Designing a minibinder for integration host factor subunit alpha

The target, from Bilophila, has this sequence: MNKEAFVRAVSARCGILLSDAHNLVGALLDSLTEGLAEGERCLLRGVGTLHVVQRRGGKRRNPRTGEGVEIPPYRAVLFRPSHRSRSNP

The starting binder, 90 residues long, is: DELKERHKKRMATWLEIFYDAVLFFYDVSAEDVETDFEESEDEETGELRSKLTLYFEKGGYVYIVEIVAVQDEDGDMEVEMTVHPFPLPQ

The two are predicted to dock like this:
């Protein structure tokens, strides 16, 4: 799926303008590329807020081997949808 | 309960958006991604929780991506996504 197809699908699913869907998709992709600094908030008017936080590491299980693996501290992406998206049936 | 069903549908929509974003960013197809889905409700607060976990291989790594949505009974929601790459043995 290319970026434009993804943006159109987001616009349709959320019932938002295509330009707002572009902004949302851009923010999501930036969060995966470290384009957002830890603690930086991205306000997506009519959509919600997105920011990055740091989480403690711990022990996880490797899904291919089943072995326990120690995970160092890592970044997490937090998103809070706006009330406007909640009110749209 | 229609309100609860509406809230679950809203959570599913956002989980699917995050799922699609991950597949797009890592350039993997859905058929190559293994998923696990859990949902629960806190009976005392009415809080809904859904967790979608993705497993896929890319570029010498196995990725675990966790997408967790929590929604209170008023409909206020938060989604958290984490990405954990694990090197594959060579």

The binder's first helix lies against the target's helices, around F6, R13, L28 and L29. Its fourth strand pairs with the target's strand at V77 and F79, and its sheet meets the target's P63–R64 loop. All structures here are models, and whether a swap helps, hurts or preserves binding is likewise computed, not measured. Swaps name binder residues, and each variant is compared with the baseline, the best design so far.

1. Can the E66Y variant out-bind the starting design? Yes, it is predicted to. On the third strand, E66 forms a salt bridge with the target's R60, whereas tyrosine finds no lasting partner. The contacts do not explain the gain, but this bridge appears dispensable. E66Y enters the baseline.

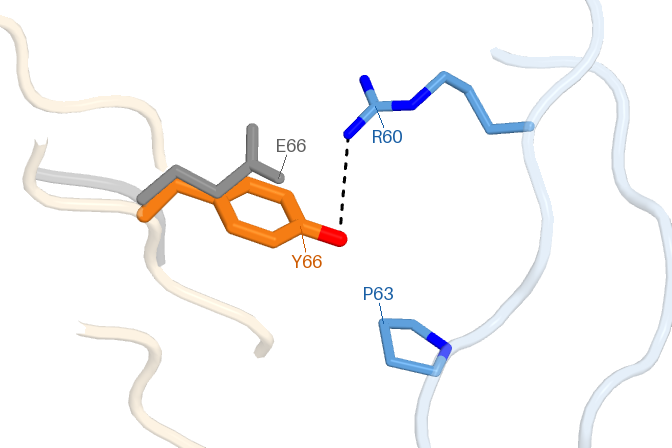
E66Y near the target's R60 and P63, with the old side chain gray, the new one orange and target residues blue. Here and below, any dashes link polar atoms that lie close in one sampled model; only those that persist from model to model count as bonds in the text.

2. Does F24L compromise recognition of the target? No, predicted recognition is about the same. The helix residue F24 rests against the target's M1, N2, K3, F6 and L29, and leucine keeps all but M1. A smaller hydrophobic group seems sufficient, though the baseline keeps F24.

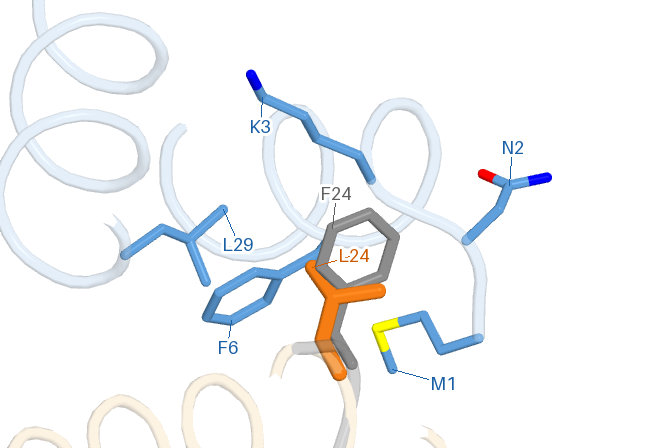
F24L beside the target's M1, N2, K3, F6 and L29.

3. Is E16V/F24R/E34Q/E80N a tighter or a looser binder than the baseline? Looser, by prediction, and it is set aside. Replacing the glutamates removes salt bridges to the target's R13, R64 and R55, respectively. R24 loses the target's L29 and places a positive charge beside its K3. Either effect could hurt on this basic surface.

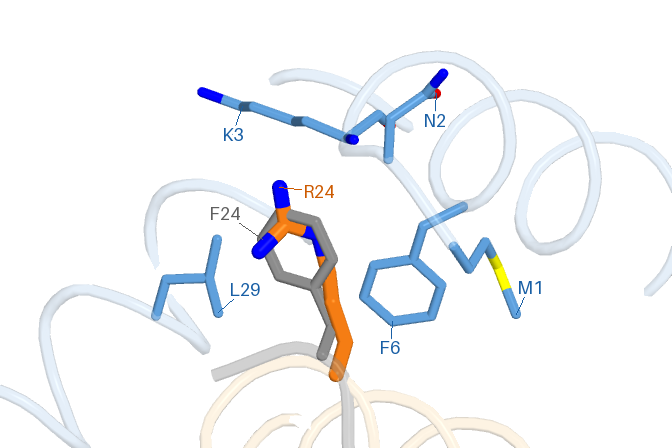
F24R with the target's M1, N2, K3, F6 and L29.

4. Can D20G/F24L/V62F/I64V beat the baseline? Yes, in the model it can. On the third strand, F62 lies against the target's P63 and R64, which V62 was no longer holding, while V64 still meets P63. In the helix, G20 gives up a salt bridge to the target's R13, L24 retains its L29, and the binder's L23 gains its M1. Covering the loop with a ring plausibly helps, but no swap can claim sole credit. All four carry forward.

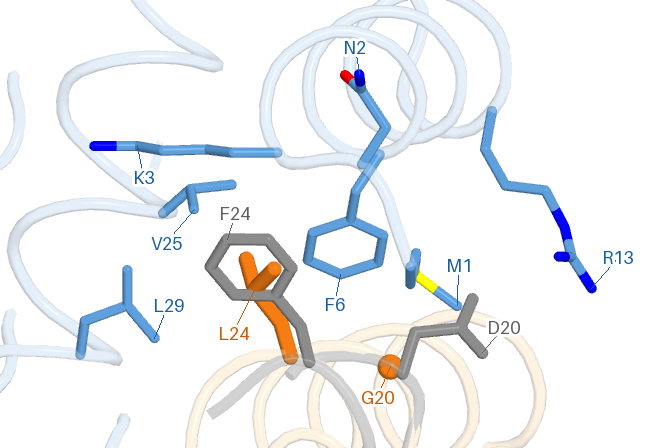
F24L and D20G near the target's M1, K3, F6, R13 and L29.

5. Does T13Y/V22Y/F25W/M77I compromise recognition? Yes, severely, according to the prediction. Y13 adds hydrogen bonds to the target's backbone at R13 and C14, Y22 settles against its L32, and W25 and I77 keep their predecessors' partners. However, the binder's L24 loses the target's L29, and other contacts slip. Three enlarged side chains may crowd the helix. The baseline stands.

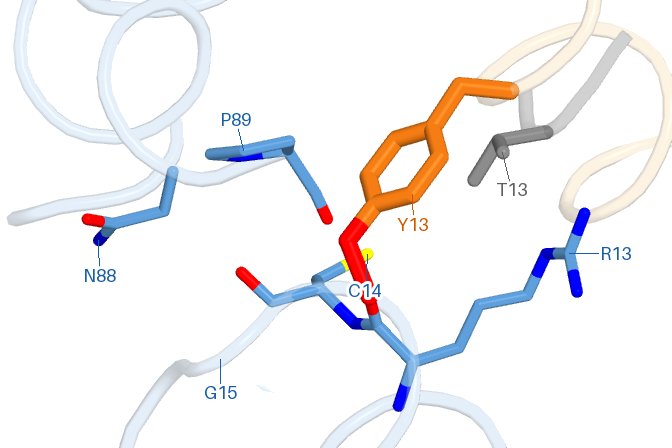
T13Y beside the target's R13 and C14.

6. Is R10E/E16P/A21M/F62Y tighter or looser than the baseline? Far looser, as computed, and it is dropped. The model cannot place this binder reliably, so its new contacts are unknown. Previously, R10 bonded to the target's S82 backbone, E16 paired with its R13, A21 met its L28 and F62 covered its loop. Proline lacks the backbone hydrogen a helix needs, making P16 one suspect.

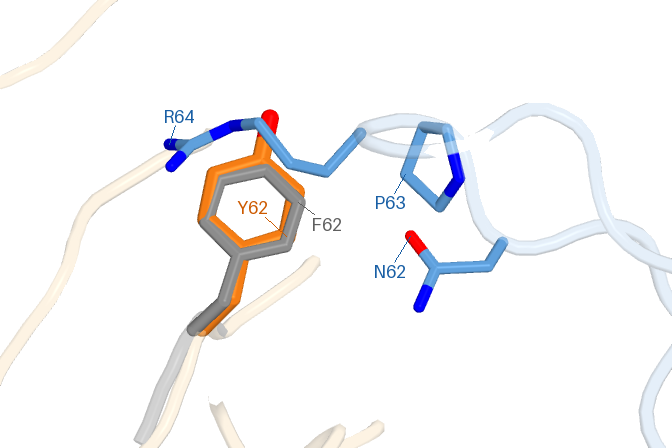
F62Y, laid onto the earlier design's pose, near the target's N62, P63 and R64.

7. Can A21V/E57D out-bind the baseline? Yes, it is expected to. In the helix, A21 reaches only the target's L28, while valine also reaches F6 and L29. On the second strand, the shorter D57 preserves the salt bridge to the target's R64 with less side-chain contact. Better filling of the hydrophobic patch is the likelier cause, though it is not isolated. Both swaps join the baseline.

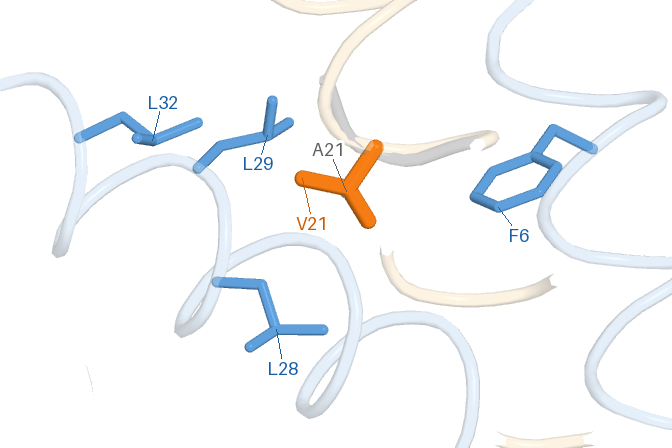
A21V among the target's F6, L28, L29 and L32.

8. Does I17Y/F62D impair recognition? Yes, the predicted loss is large. Y17 adds the target's C14 to isoleucine's contact with its V10, but the binder's W14 loses C14. D62 trades the ring's cover of the target's P63 for a hydrogen bond to its N62 and a salt bridge to its R64. Polar bonds may be poor compensation for buried nonpolar surface, or tyrosine may be too bulky. Neither is kept.

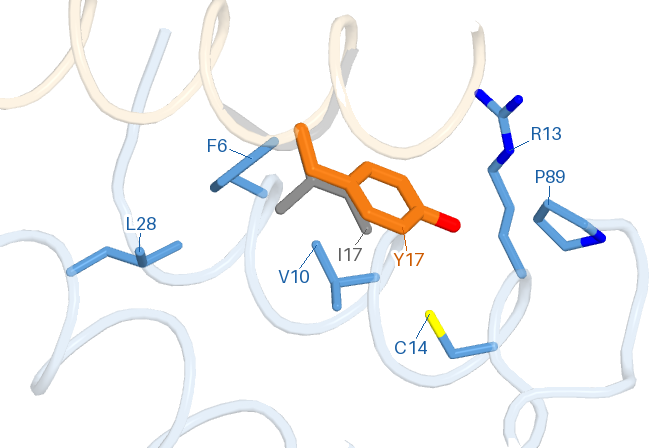
I17Y near the target's F6, V10, R13 and C14.

9. Does W14Y/F25I/E78D/V83R bind more tightly or more loosely? Much more loosely, the model says, so the baseline holds. W14 spans the target's C14, L24, F79 and P81, and tyrosine falls short of L24. I25 keeps the same neighbours and D78 still pairs with the target's R80. R83 bonds to the backbone of the target's L32, bringing charge beside a hydrophobic residue. That charge and the smaller ring at 14 are both plausible costs.

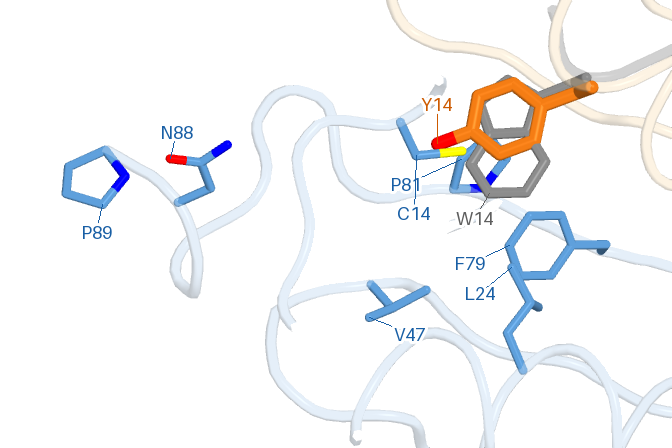
W14Y among the target's C14, L24, F79 and P81.

10. Can V21I/F62I outdo the baseline? No, the prediction is a tie, and nothing changes. I21 adds the target's V25 to valine's contacts, and I62 covers its P63 and R64 as phenylalanine does. The binder's tail also gains contacts around that loop, without net benefit. Position 62 apparently does not require a ring.

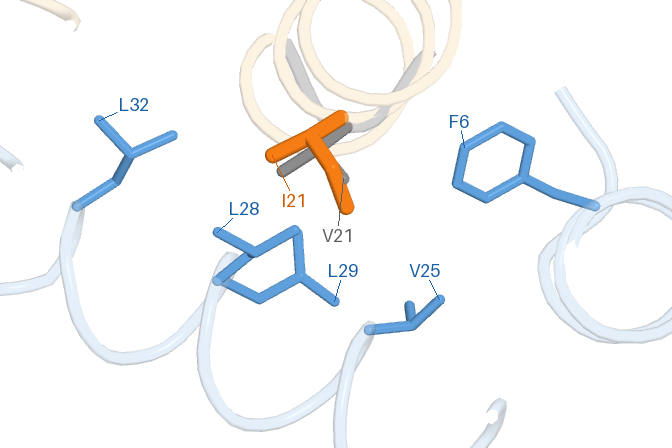
V21I with the target's F6, V25, L28 and L29.

11. Does R10K compromise recognition? No, computed recognition is essentially unaffected. Arginine on the binder's helix donates a hydrogen bond to the target's S82 backbone, while lysine keeps the charge but makes no consistent contact. The bond seems to contribute little. The baseline retains R10.

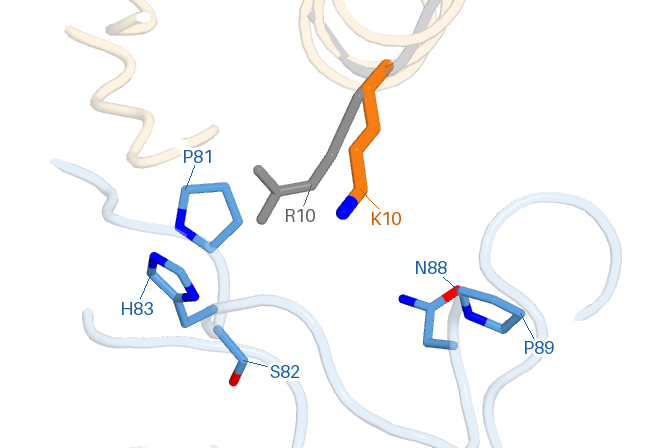
R10K near the target's P81, S82 and H83.

12. Is E16S/L24V/D74G/D76N tighter or looser than the baseline? Neither; predicted affinity is about equal, and the swaps are left behind. S16 replaces the salt bridge to the target's R13 with a hydrogen bond, and V24 keeps its K3 and L29 while adding M1 and F6. The binder's loop position 74 only grazes the target's H83 either way, and N76 preserves a hydrogen bond to it. Similar chemistry seems to give a similar result.

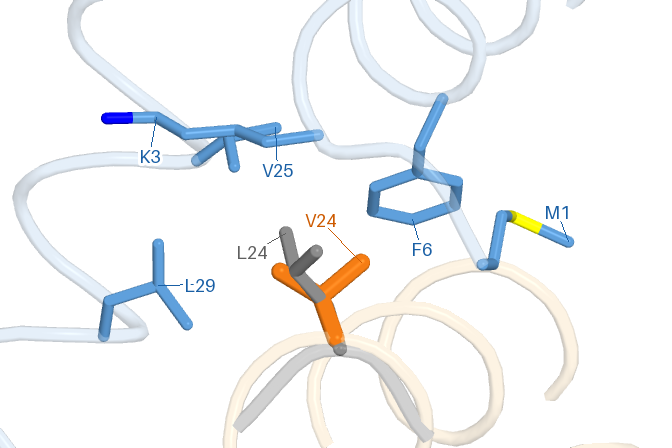
L24V beside the target's M1, K3, F6 and L29.

13. Can S50A/H84F out-bind the baseline? No, they tie in the model, and the baseline stays. Position 50, on the second strand, has no regular target partner as either residue. On the fourth strand, F84 extends histidine's contact with the target's Y74 to R60 and I71. Touching more residues need not improve a design.

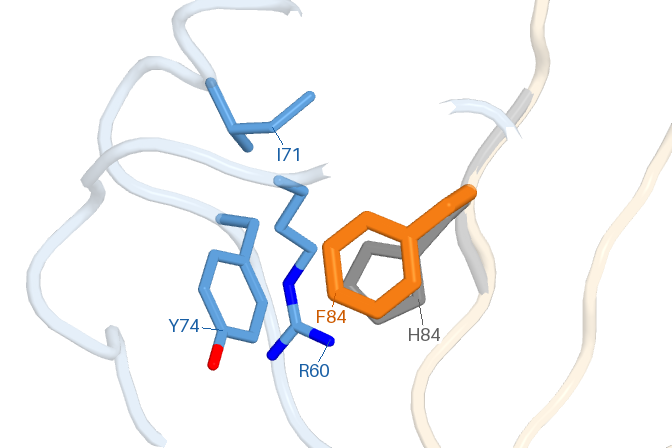
H84F with the target's R60, I71 and Y74.

14. Does T13Q/W14F/L24R/F86W weaken recognition? Yes, a steep decline is predicted, and none is retained. Q13 bonds to the target's R13 backbone, and W86 spreads further around its loop, but the binder's Y55 and V64 lose the target's P63. F14 no longer reaches the target's C14 or L24, and R24 leaves its L29, bonding to the M1 backbone. The new contacts probably cannot repay these hydrophobic losses.

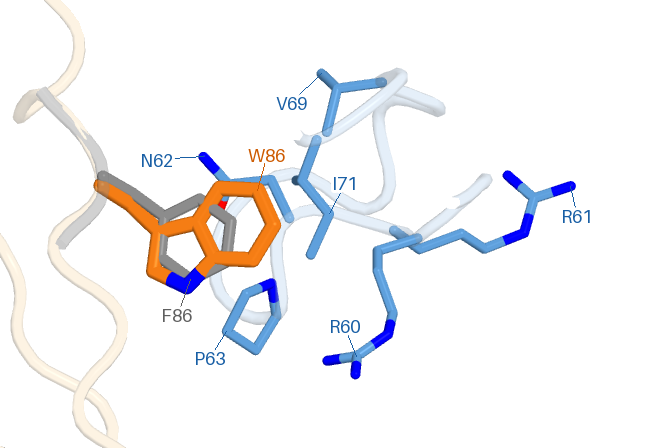
F86W against the target's R60, R61, N62, P63, V69 and I71.

15. Is I17V a tighter or a looser binder? Neither; its computed affinity roughly matches the baseline's. Both branched side chains meet the target's V10 from the binder's helix, so isoleucine's extra carbon appears unnecessary. I17 remains.

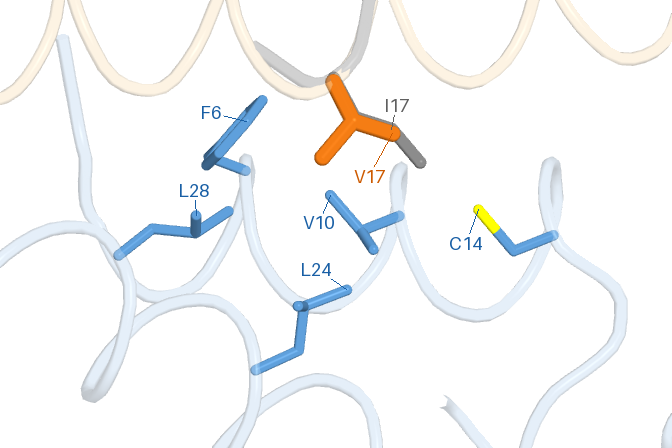
I17V near the target's F6, V10, C14, L24 and L28.

16. Can G20D/V21A/F25K/F62E surpass the baseline? No, it is predicted to fall far short and is discarded. D20 restores the salt bridge to the target's R13, and E62 bonds to its N62 and R64. Yet A21 and K25 both lose the target's L29, and E62 uncovers its P63. As with F62D, added salt bridges accompany a large loss, probably because nonpolar surface is left poorly covered.

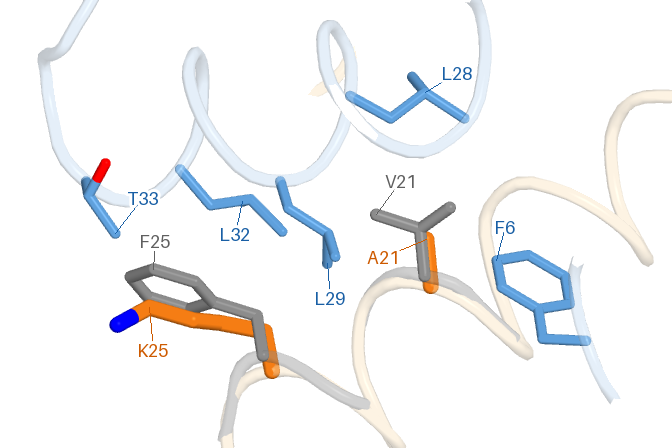
V21A and F25K by the target's F6, L28, L29, L32 and T33.

17. Does R10I/L24K compromise recognition? Yes, greatly, in the prediction. I10 loses the bond to the target's S82, and K24 abandons its K3 and L29 for F6 and the M1 backbone. Since R10K shed the same bond harmlessly, suspicion falls on lysine at 24, although removing the charge at 10 may also matter. The baseline is unchanged.

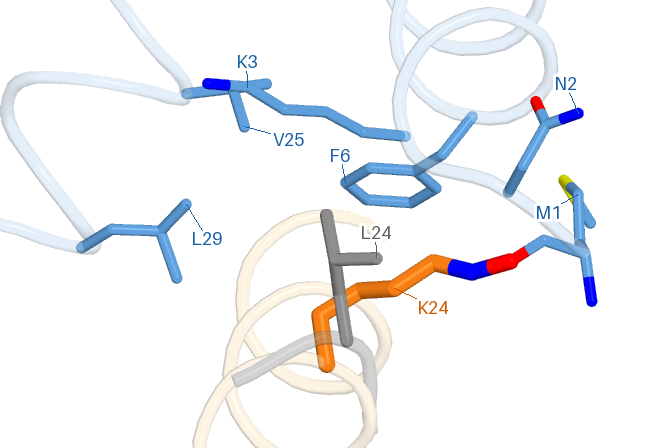
L24K with the target's M1, K3, F6 and L29.

The best design is variant 7, which carries D20G/A21V/F24L/E57D/V62F/I64V/E66Y. Its interface is modelled with confidence, and it is predicted to bind far better than the start.

Its sequence is: DELKERHKKRMATWLEIFYGVVLLFYDVSAEDVETDFEESEDEETGELRSKLTLYFDKGGYFYVVYIVAVQDEDGDMEVEMTVHPFPLPQ

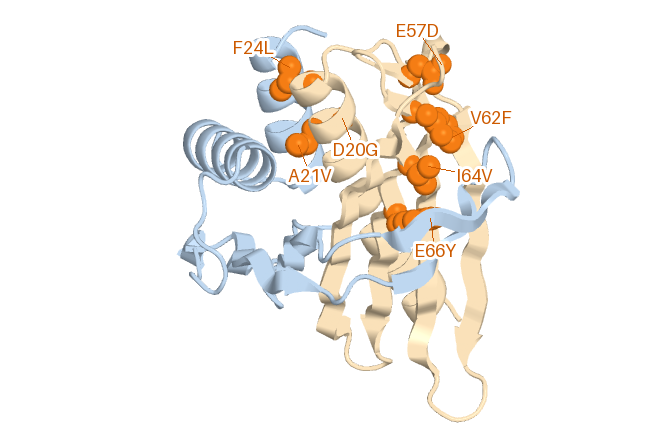
The final complex, with the target pale blue, the binder pale orange and side chains that differ from the start as orange spheres.

What does this target want? The predictions favor a hydrophobic helix face, with the binder's W14 spanning the target's C14, L24, F79 and P81, its F18 on L28 and F79, and its F25 on L29, L32 and T33. Valine or isoleucine suits binder positions 17 and 21, and leucine, phenylalanine or valine suits 24. Every variant replacing W14 or F25 fares far worse, though each carries other swaps too.

On the sheet, the favored designs keep the binder's V79 and M81 paired by their backbones with the target's F79 and V77. They cover the target's P63 with phenylalanine or isoleucine at binder position 62, supported by Y55, V64 and F86. Acids at 57, 78 and 80 face the target's R64, R80 and R55, while the salt bridges from 16, 20 and 66 appear expendable.

The predictions argue against charge at binder positions 24, 25 and 62, proline within the helix, and several bulky additions to that helix at once. Above all, they disfavor giving up cover of the target's L29 or P63 in exchange for extra polar bonds.